Side-chain replacements in a minibinder directed at protein HOC11_00465

The target is protein HOC11_00465, or possibly one domain of it, with the sequence: MVSFDDAKSLIDLARNSITTVFNKKSIDFTDSKIFSDMQGVFVTLHKLEKLRGCIGYPRAYYPLYEGVIRAARAAAFEDPRFPKVTSDELEDITIEISILTVPKKIEVDEHSQYPHLINIGKDGLIISKGNNSGLLLPQVFVEHNCTPVQALEFTCQKAGLHNDAWKDDEVEIQKFQSQVFKEEEPHGKIIEVM

The starting design is an 80-residue minibinder with the sequence: MTITEREFNEPGFTKAKDFRNDDGHRIRIEKYDDEELLVTTVFVWVEVNGKQILVRGIVYRNGEFEAEKFLPVDEALFEQ

Folding the sequences together gives this model.
Amino acid sequence: MVSFDDAKSLIDLARNSITTVFNKKSIDFTDSKIFSDMQGVFVTLHKLEKLRGCIGYPRAYYPLYEGVIRAARAAAFEDPRFPKVTSDELEDITIEISILTVPKKIEVDEHSQYPHLINIGKDGLIISKGNNSGLLLPQVFVEHNCTPVQALEFTCQKAGLHNDAWKDDEVEIQKFQSQVFKEEEPHGKIIEVM
Amino acid sequence: MTITEREFNEPGFTKAKDFRNDDGHRIRIEKYDDEELLVTTVFVWVEVNGKQILVRGIVYRNGEFEAEKFLPVDEALFEQ
């Protein structure tokens, strides 16, 4: 569980991870190494309340502080959907971090049970089959007013699968929860959104 | 300074190549190359309703799988 003070430190780390690229300075993450638990994390950047970049690592590949650095830089500079963030833009960008629970397989006897095991407003989904894999964060389902079936269908599509692939025995479906913290304005007050 | 710290603070060269895999998915391979470190990221797009949607990147470090990174927000998925 990440405290409110911890979330502020991680958002500062995310912002400094981006700023140091522009300044060509070494990032100092010595104090951030306290966040060494292996956790999934996403960094989301908004500019004028529109998505500007979002990349993350849903599984526990890295200590949290390292995941934040990597996700922040990826969202700012390596999200091919957007041009690289510029130094001037950063002053108009708000930072959001999503800190994930370890994803867990949803176990069912019958596929018809899946919708009943998904809590819209709490659960994110990962759906995979072979080399196809896709993920949607819990806040995405809320923003688009998804039912549990729609959440399954959209996540199948994100994985490159047909929208009813969640009924396929070879498909693996995992769910996770996240703590979501964001700046209300650039450099502003931190709020917990989820 | 560890290799992880060097990677964060001393950028190397990044090269990229685009192609299609056997399933017809658009693939982009980006390589960060340094004398001690090679990081390869394989980005994968899928087609949904005629649109190309970027879904994930697969990260290899010195030839070994390290992580998958995901792009979980894509407005195109929810458009007609």

The site centres on target strands carrying Phe42, Cys54 to Tyr57 and Ser133 to Leu136. Around them, helices contribute Arg70, Glu78, Val140, His144, Phe154 and Lys158, and loops supply Tyr61, Tyr62, Pro80 and Arg81. The binder lays its sixth strand across this surface, pairing its backbone with target Gly56, while the following loop and several other strands extend the interface. All structures and outcomes described here are predictions from computation, and none has been checked by experiment. Each variant is compared with the parent, meaning the best design up to that point.

The first replacement, L54V, shortens a leucine in the binder's fifth strand that rests on target Pro80 and forms a backbone hydrogen bond with target Lys158. What it produces in the prediction is much weaker binding. The variant cannot be placed reliably on the target, so there are no contacts to explain the loss, and the starting design remains the parent.

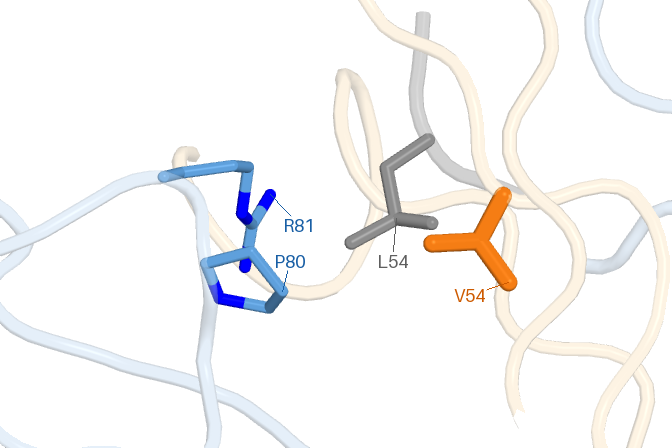
L54V overlaid on the parent's pose near target Pro80 and Arg81, with the old side chain gray, the new one orange and target residues blue. These views use one predicted model apiece and draw its polar contacts as dashes; the text follows the consensus of the predictions, so the two can differ.

In the sixth strand, A67F enlarges an alanine that lies against target Tyr57, Tyr61 and Tyr62. The computed result is a large loss of affinity, with no dependable bound arrangement. A plausible inference is that the space among these tyrosines suits a methyl group better than a ring.

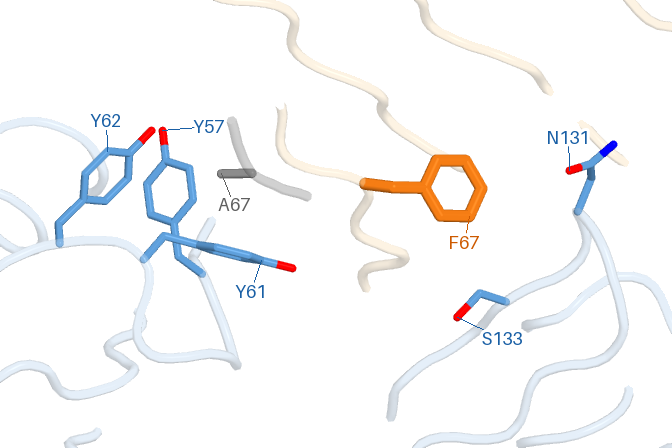
A67F overlaid on the parent's pose, with target Tyr57, Tyr61 and Tyr62.

Binder Asp74, in the loop after the sixth strand, forms a salt bridge with target Lys158. When introduced into this binder, D74W is predicted to impair binding severely. The position of the variant is uncertain, but tryptophan cannot supply the negative charge, and its bulk may also be hard to accommodate.

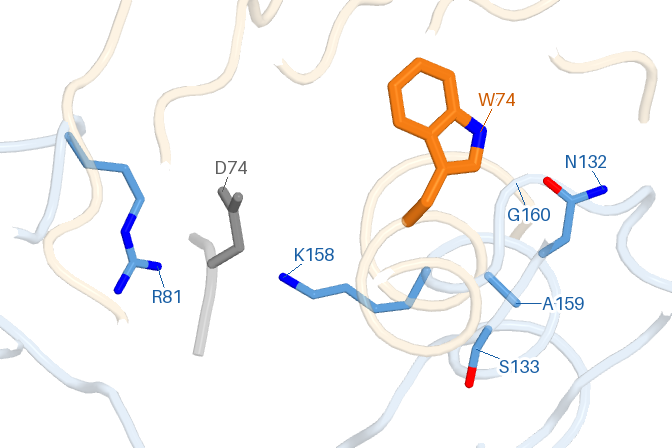
D74W overlaid on the parent's pose, with target Arg81, Ser133 and Lys158.

The adjacent replacement E75P removes a glutamate that only grazes target His144. It yields essentially unaltered binding in the model and is not retained. The proline settles against target Leu51, a contact that apparently offers little net benefit.

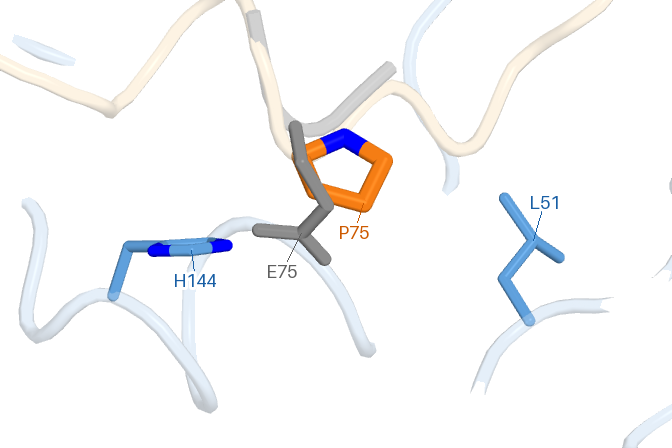
E75P with target Leu51 and His144.

With L54W, the binder leucine beside target Pro80 and Lys158 becomes a tryptophan. Computed binding is much weaker, and no trustworthy complex emerges. The indole may be too large, although size alone cannot explain why the smaller valine also fares badly in this parent.

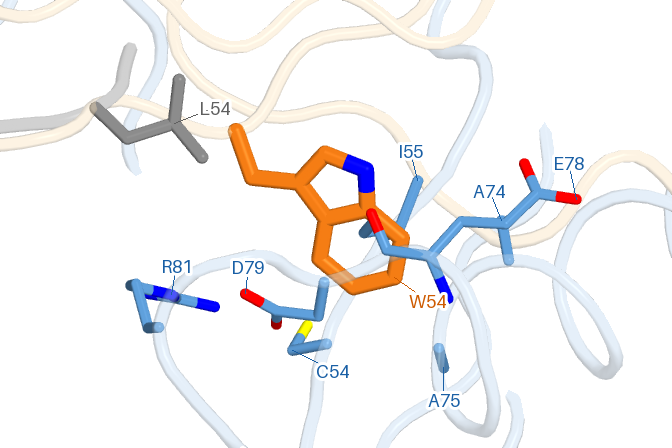
L54W overlaid on the parent's pose, with target Cys54, Ile55, Glu78 and Arg81.

Val48, in the binder's fourth strand, touches target Gln157. Introducing V48T has no appreciable effect on predicted binding, and valine stays. Threonine is similar in shape, keeps the contact and adds a hydrogen bond to the backbone of target Gln157. That bond may only repay the cost of removing water from the hydroxyl group.

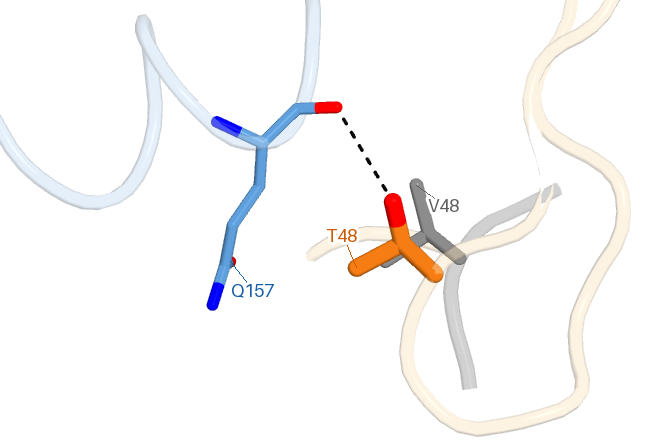
V48T with target Gln157.

The replacement R26L alters a binder loop arginine that has no persistent contact with the target. What it produces is much tighter predicted binding, and this variant becomes the parent. Leu26 lies against target Pro80, and the pairing of two nonpolar side chains is a likely source of the gain. The interface also adjusts elsewhere: binder Arg6 and Asn9 reach target Lys84 and Lys24, while binder Phe43, Ile53 and Leu71 lose their respective contacts with target Pro80, Lys158 and Arg81.

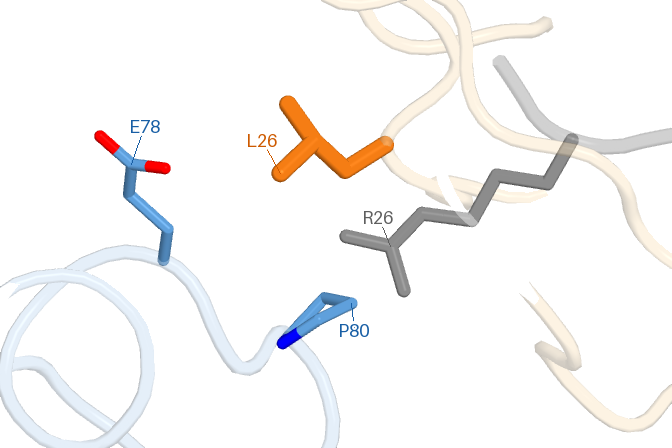
R26L with target Glu78 and Pro80, the earlier binder overlaid on the variant's pose.

The next variant combines E68W and K69D in the sixth strand. In the parent, Glu68 touches target Tyr61, and Lys69 lies along target Ile55 and Tyr57 while forming a salt bridge with target Glu78. The pair is computed to bind far more weakly. Binder Trp68 keeps the tyrosine contact and adds a hydrogen bond, and Asp69 keeps its packing partners, but the salt bridge disappears, as do contacts from binder Arg56 and Phe70 to target Ser133. Charge reversal near a target glutamate is a reasonable suspect, although the effects of the two replacements cannot be separated.

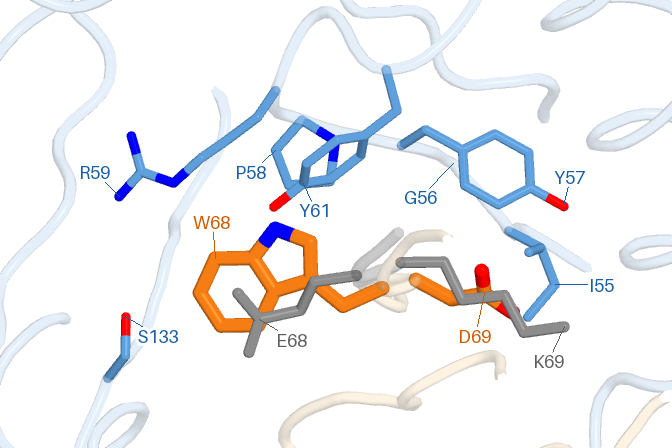
E68W and K69D with target Ile55, Tyr57, Tyr61 and Ser133.

Near the binder's C terminus, Phe78 covers a patch formed by target Val140, His144 and Phe154. Once introduced, F78N is expected to impair binding. The asparagine makes a hydrogen bond to target His144 but gives up the ring's packing, which suggests that a polar contact does not make up for uncovering this largely hydrophobic surface.

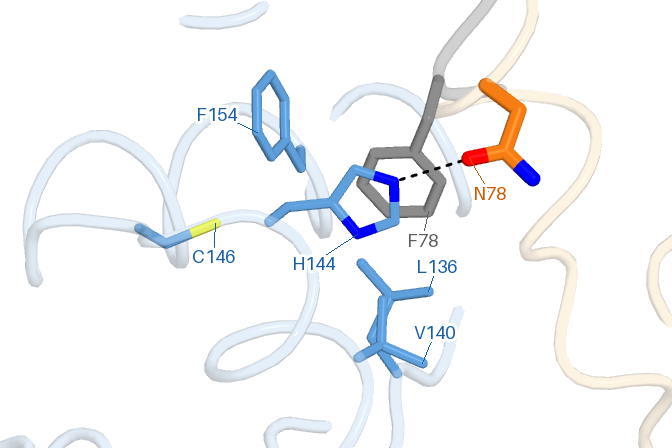
F78N with target Val140, His144 and Phe154.

The replacement E68Y, made alone, changes the binder glutamate that touches target Tyr61. It produces much weaker modelled binding. The new tyrosine only brushes target Gly56, Tyr57, Pro58 and Tyr61, and contacts regained elsewhere do not compensate. These changes hardly explain so large a loss, but the result cautions against blaming K69D alone in the earlier pair, which also put an aromatic ring at position 68.

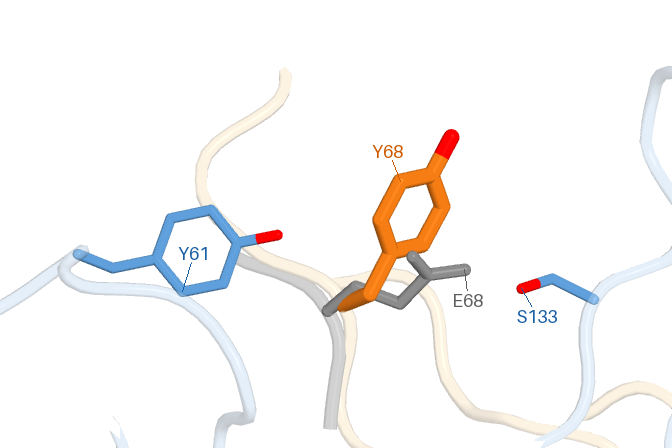
E68Y with target Tyr61 and Ser133.

In the fourth strand, F43Y adds a hydroxyl to a ring that makes only marginal contact with target Glu78. Computed affinity is about the same, and the parent stands. The tyrosine is equally peripheral, so its hydroxyl presumably finds no useful partner. Binder Glu68 loses its contact with target Tyr61 at no evident cost.

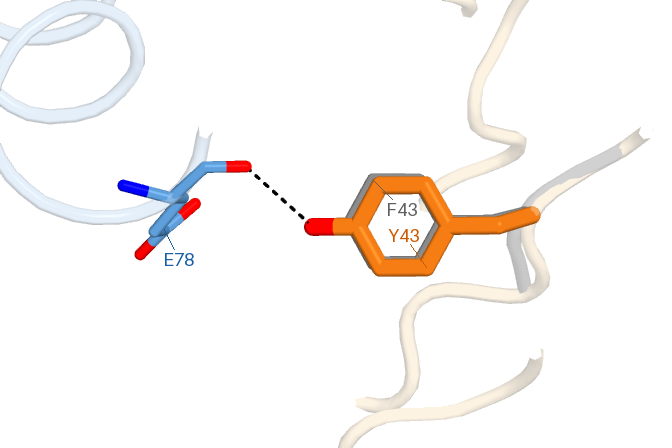
F43Y with target Glu78.

Binder Glu66, in the sixth strand, lies against target Tyr62, hydrogen bonds to it and forms a salt bridge with target Arg70. Placed in this parent, E66M impairs predicted binding. Methionine preserves the packing but neither polar interaction, so the carboxylate appears to be the valuable part of this residue.

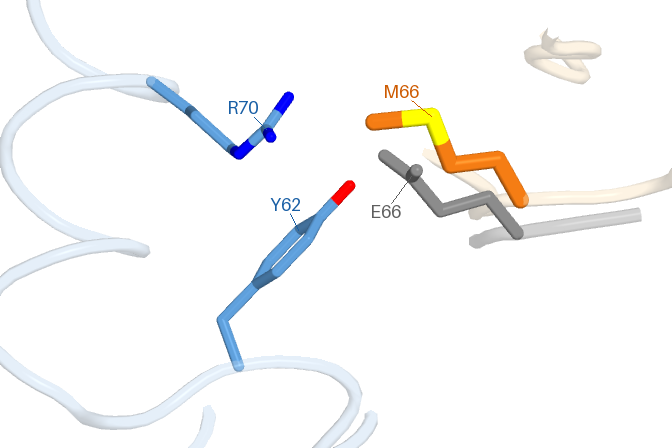
E66M with target Tyr62 and Arg70.

Another variant joins R6Y, in the first strand, with L71I, in the sixth. Binder Arg6 touches the similarly charged target Lys84, while binder Leu71 contacts target Ile55 and makes a backbone hydrogen bond to target Lys158. Together the replacements produce tighter predicted binding, and both are carried forward. Tyr6 keeps the lysine contact without the charge repulsion, and Ile71 keeps the leucine's interactions. Binder Ile53 and Leu54 also regain contacts with target Lys158, and binder Val73 reaches target Val140. Relief of repulsion and isoleucine's preference for strands are both plausible contributions, but neither is isolated.

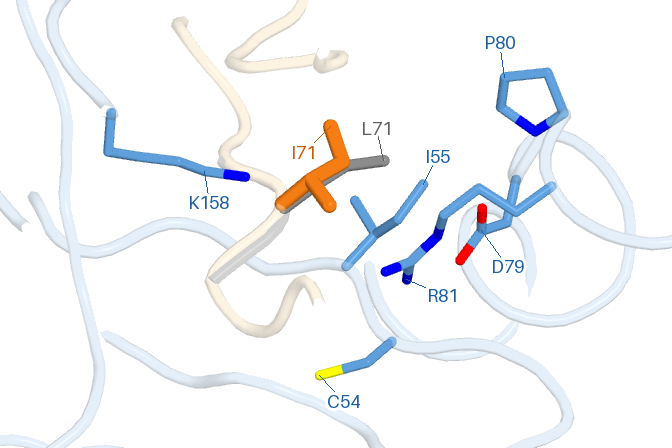
L71I with target Cys54, Ile55, Arg81 and Lys158.

On this parent, F43N is combined with A67F, changing the binder ring that skims target Glu78 and the alanine beside target Tyr57, Tyr61 and Tyr62. The computed outcome is weaker binding. Asn43 scarcely reaches target Pro80 and Phe67 still meets the tyrosines, but binder Tyr6, Asn9 and Glu10 lose contacts. The larger ring may displace the binder, consistent with A67F alone, though a contribution from F43N is not excluded.

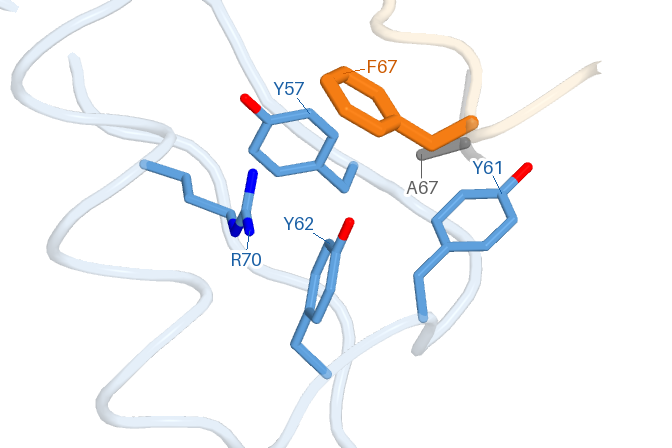
A67F with target Tyr57, Tyr61, Tyr62 and Arg70.

Binder Phe70 pairs its backbone with target Gly56 and sets its ring among target Phe42, Pro58, Ser133, Gly134 and Leu135. When introduced here, F70L is predicted to impair binding greatly. Leucine retains the backbone bond but no longer reaches target Ser133 or Gly134, and the salt bridge from binder Asp74 to target Lys158 is lost. The pocket seems to need the full breadth of the aromatic ring.

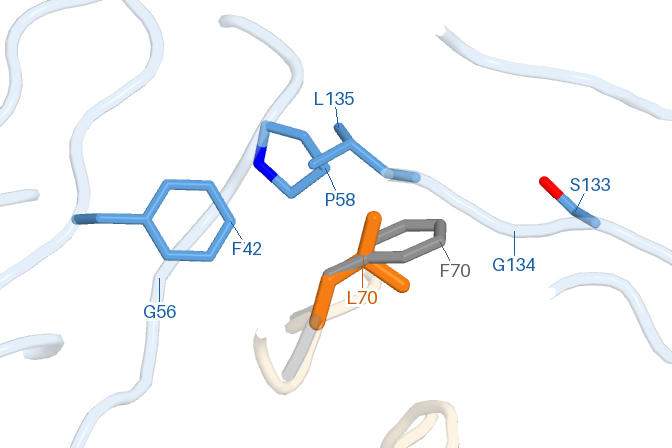
F70L with target Phe42, Gly56, Pro58, Ser133, Gly134 and Leu135.

The replacement A67M puts a long, flexible side chain in place of the alanine facing target Tyr57, Tyr61 and Tyr62. What results in the model is weaker binding. Methionine touches the same tyrosines, but binder Phe65 parts from target Tyr61, and binder Glu66 loses its packing with target Tyr62 and its salt bridge to target Arg70. As with phenylalanine, extra volume probably pushes other binder residues out of position.

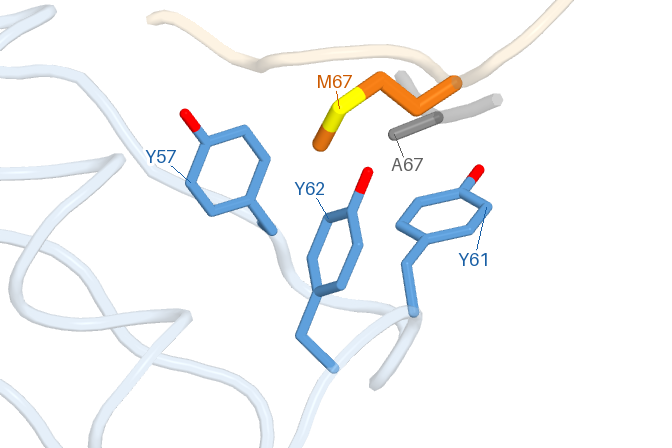
A67M with target Tyr57, Tyr61 and Tyr62.

The replacement L54V is now made in the parent carrying R6Y, R26L and L71I, where Leu54 touches target Pro80 and bonds through its backbone to target Lys158. Computed binding is tighter, and the valine is kept. It preserves both interactions and adds contact with target Arg81. The same replacement is strongly unfavorable in the starting design, so its value evidently depends on context. Binder Leu26 shares target Pro80 with it and Ile71 shares target Lys158, so either may help the shorter side chain fit, but the variants do not establish which change matters.

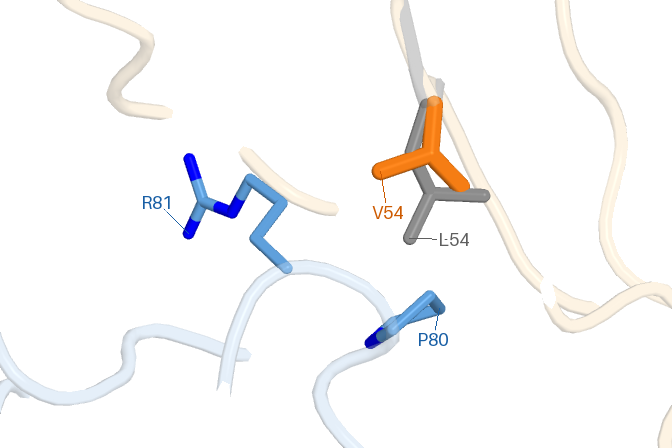
L54V with target Pro80 and Arg81.

The best design overall therefore carries R6Y, R26L, L54V and L71I. Its interface is modelled with confidence, and it is predicted to bind much more tightly than the starting design. Its sequence is: MTITEYEFNEPGFTKAKDFRNDDGHLIRIEKYDDEELLVTTVFVWVEVNGKQIVVRGIVYRNGEFEAEKFIPVDEALFEQ

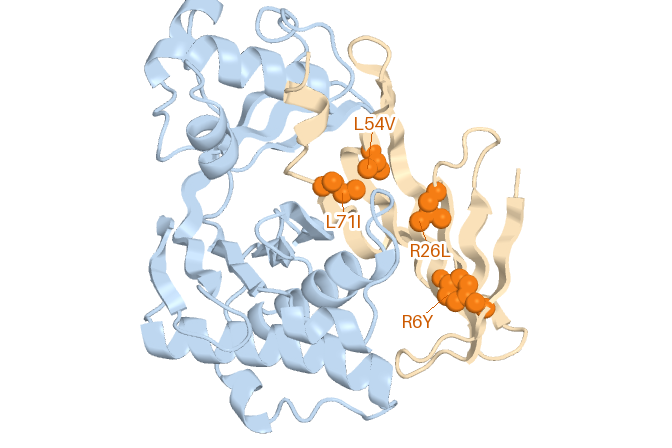
The whole final complex, with the target pale blue, the binder pale orange and the side chains that differ from the start as orange spheres.

For this target, the predictions favor an interface carried by the binder's sixth strand and the loop after it. Binder Phe70 fills the pocket beside target Phe42, binder Phe78 covers the patch around target Phe154, and a small residue at position 67 fits against the target's tyrosines. Complementary charges accompany this packing, with binder Glu66, Lys69 and Asp74 facing target Arg70, Glu78 and Lys158. Around target Pro80, the preference is for a nonpolar leucine at binder position 26 and, once the other retained replacements are present, valine at 54. Binder Tyr6 and Ile71 are supported only as a pair.

The predictions disfavor bulk at binder position 67, aromatic rings at 68, tryptophan at 54 or 74, smaller substitutes for the phenylalanines at 70 and 78, and replacements that remove those complementary charges. Added hydroxyls at 43 and 48 and a proline at 75 make little difference, so an extra contact or hydrogen bond is not in itself a reason to expect tighter binding.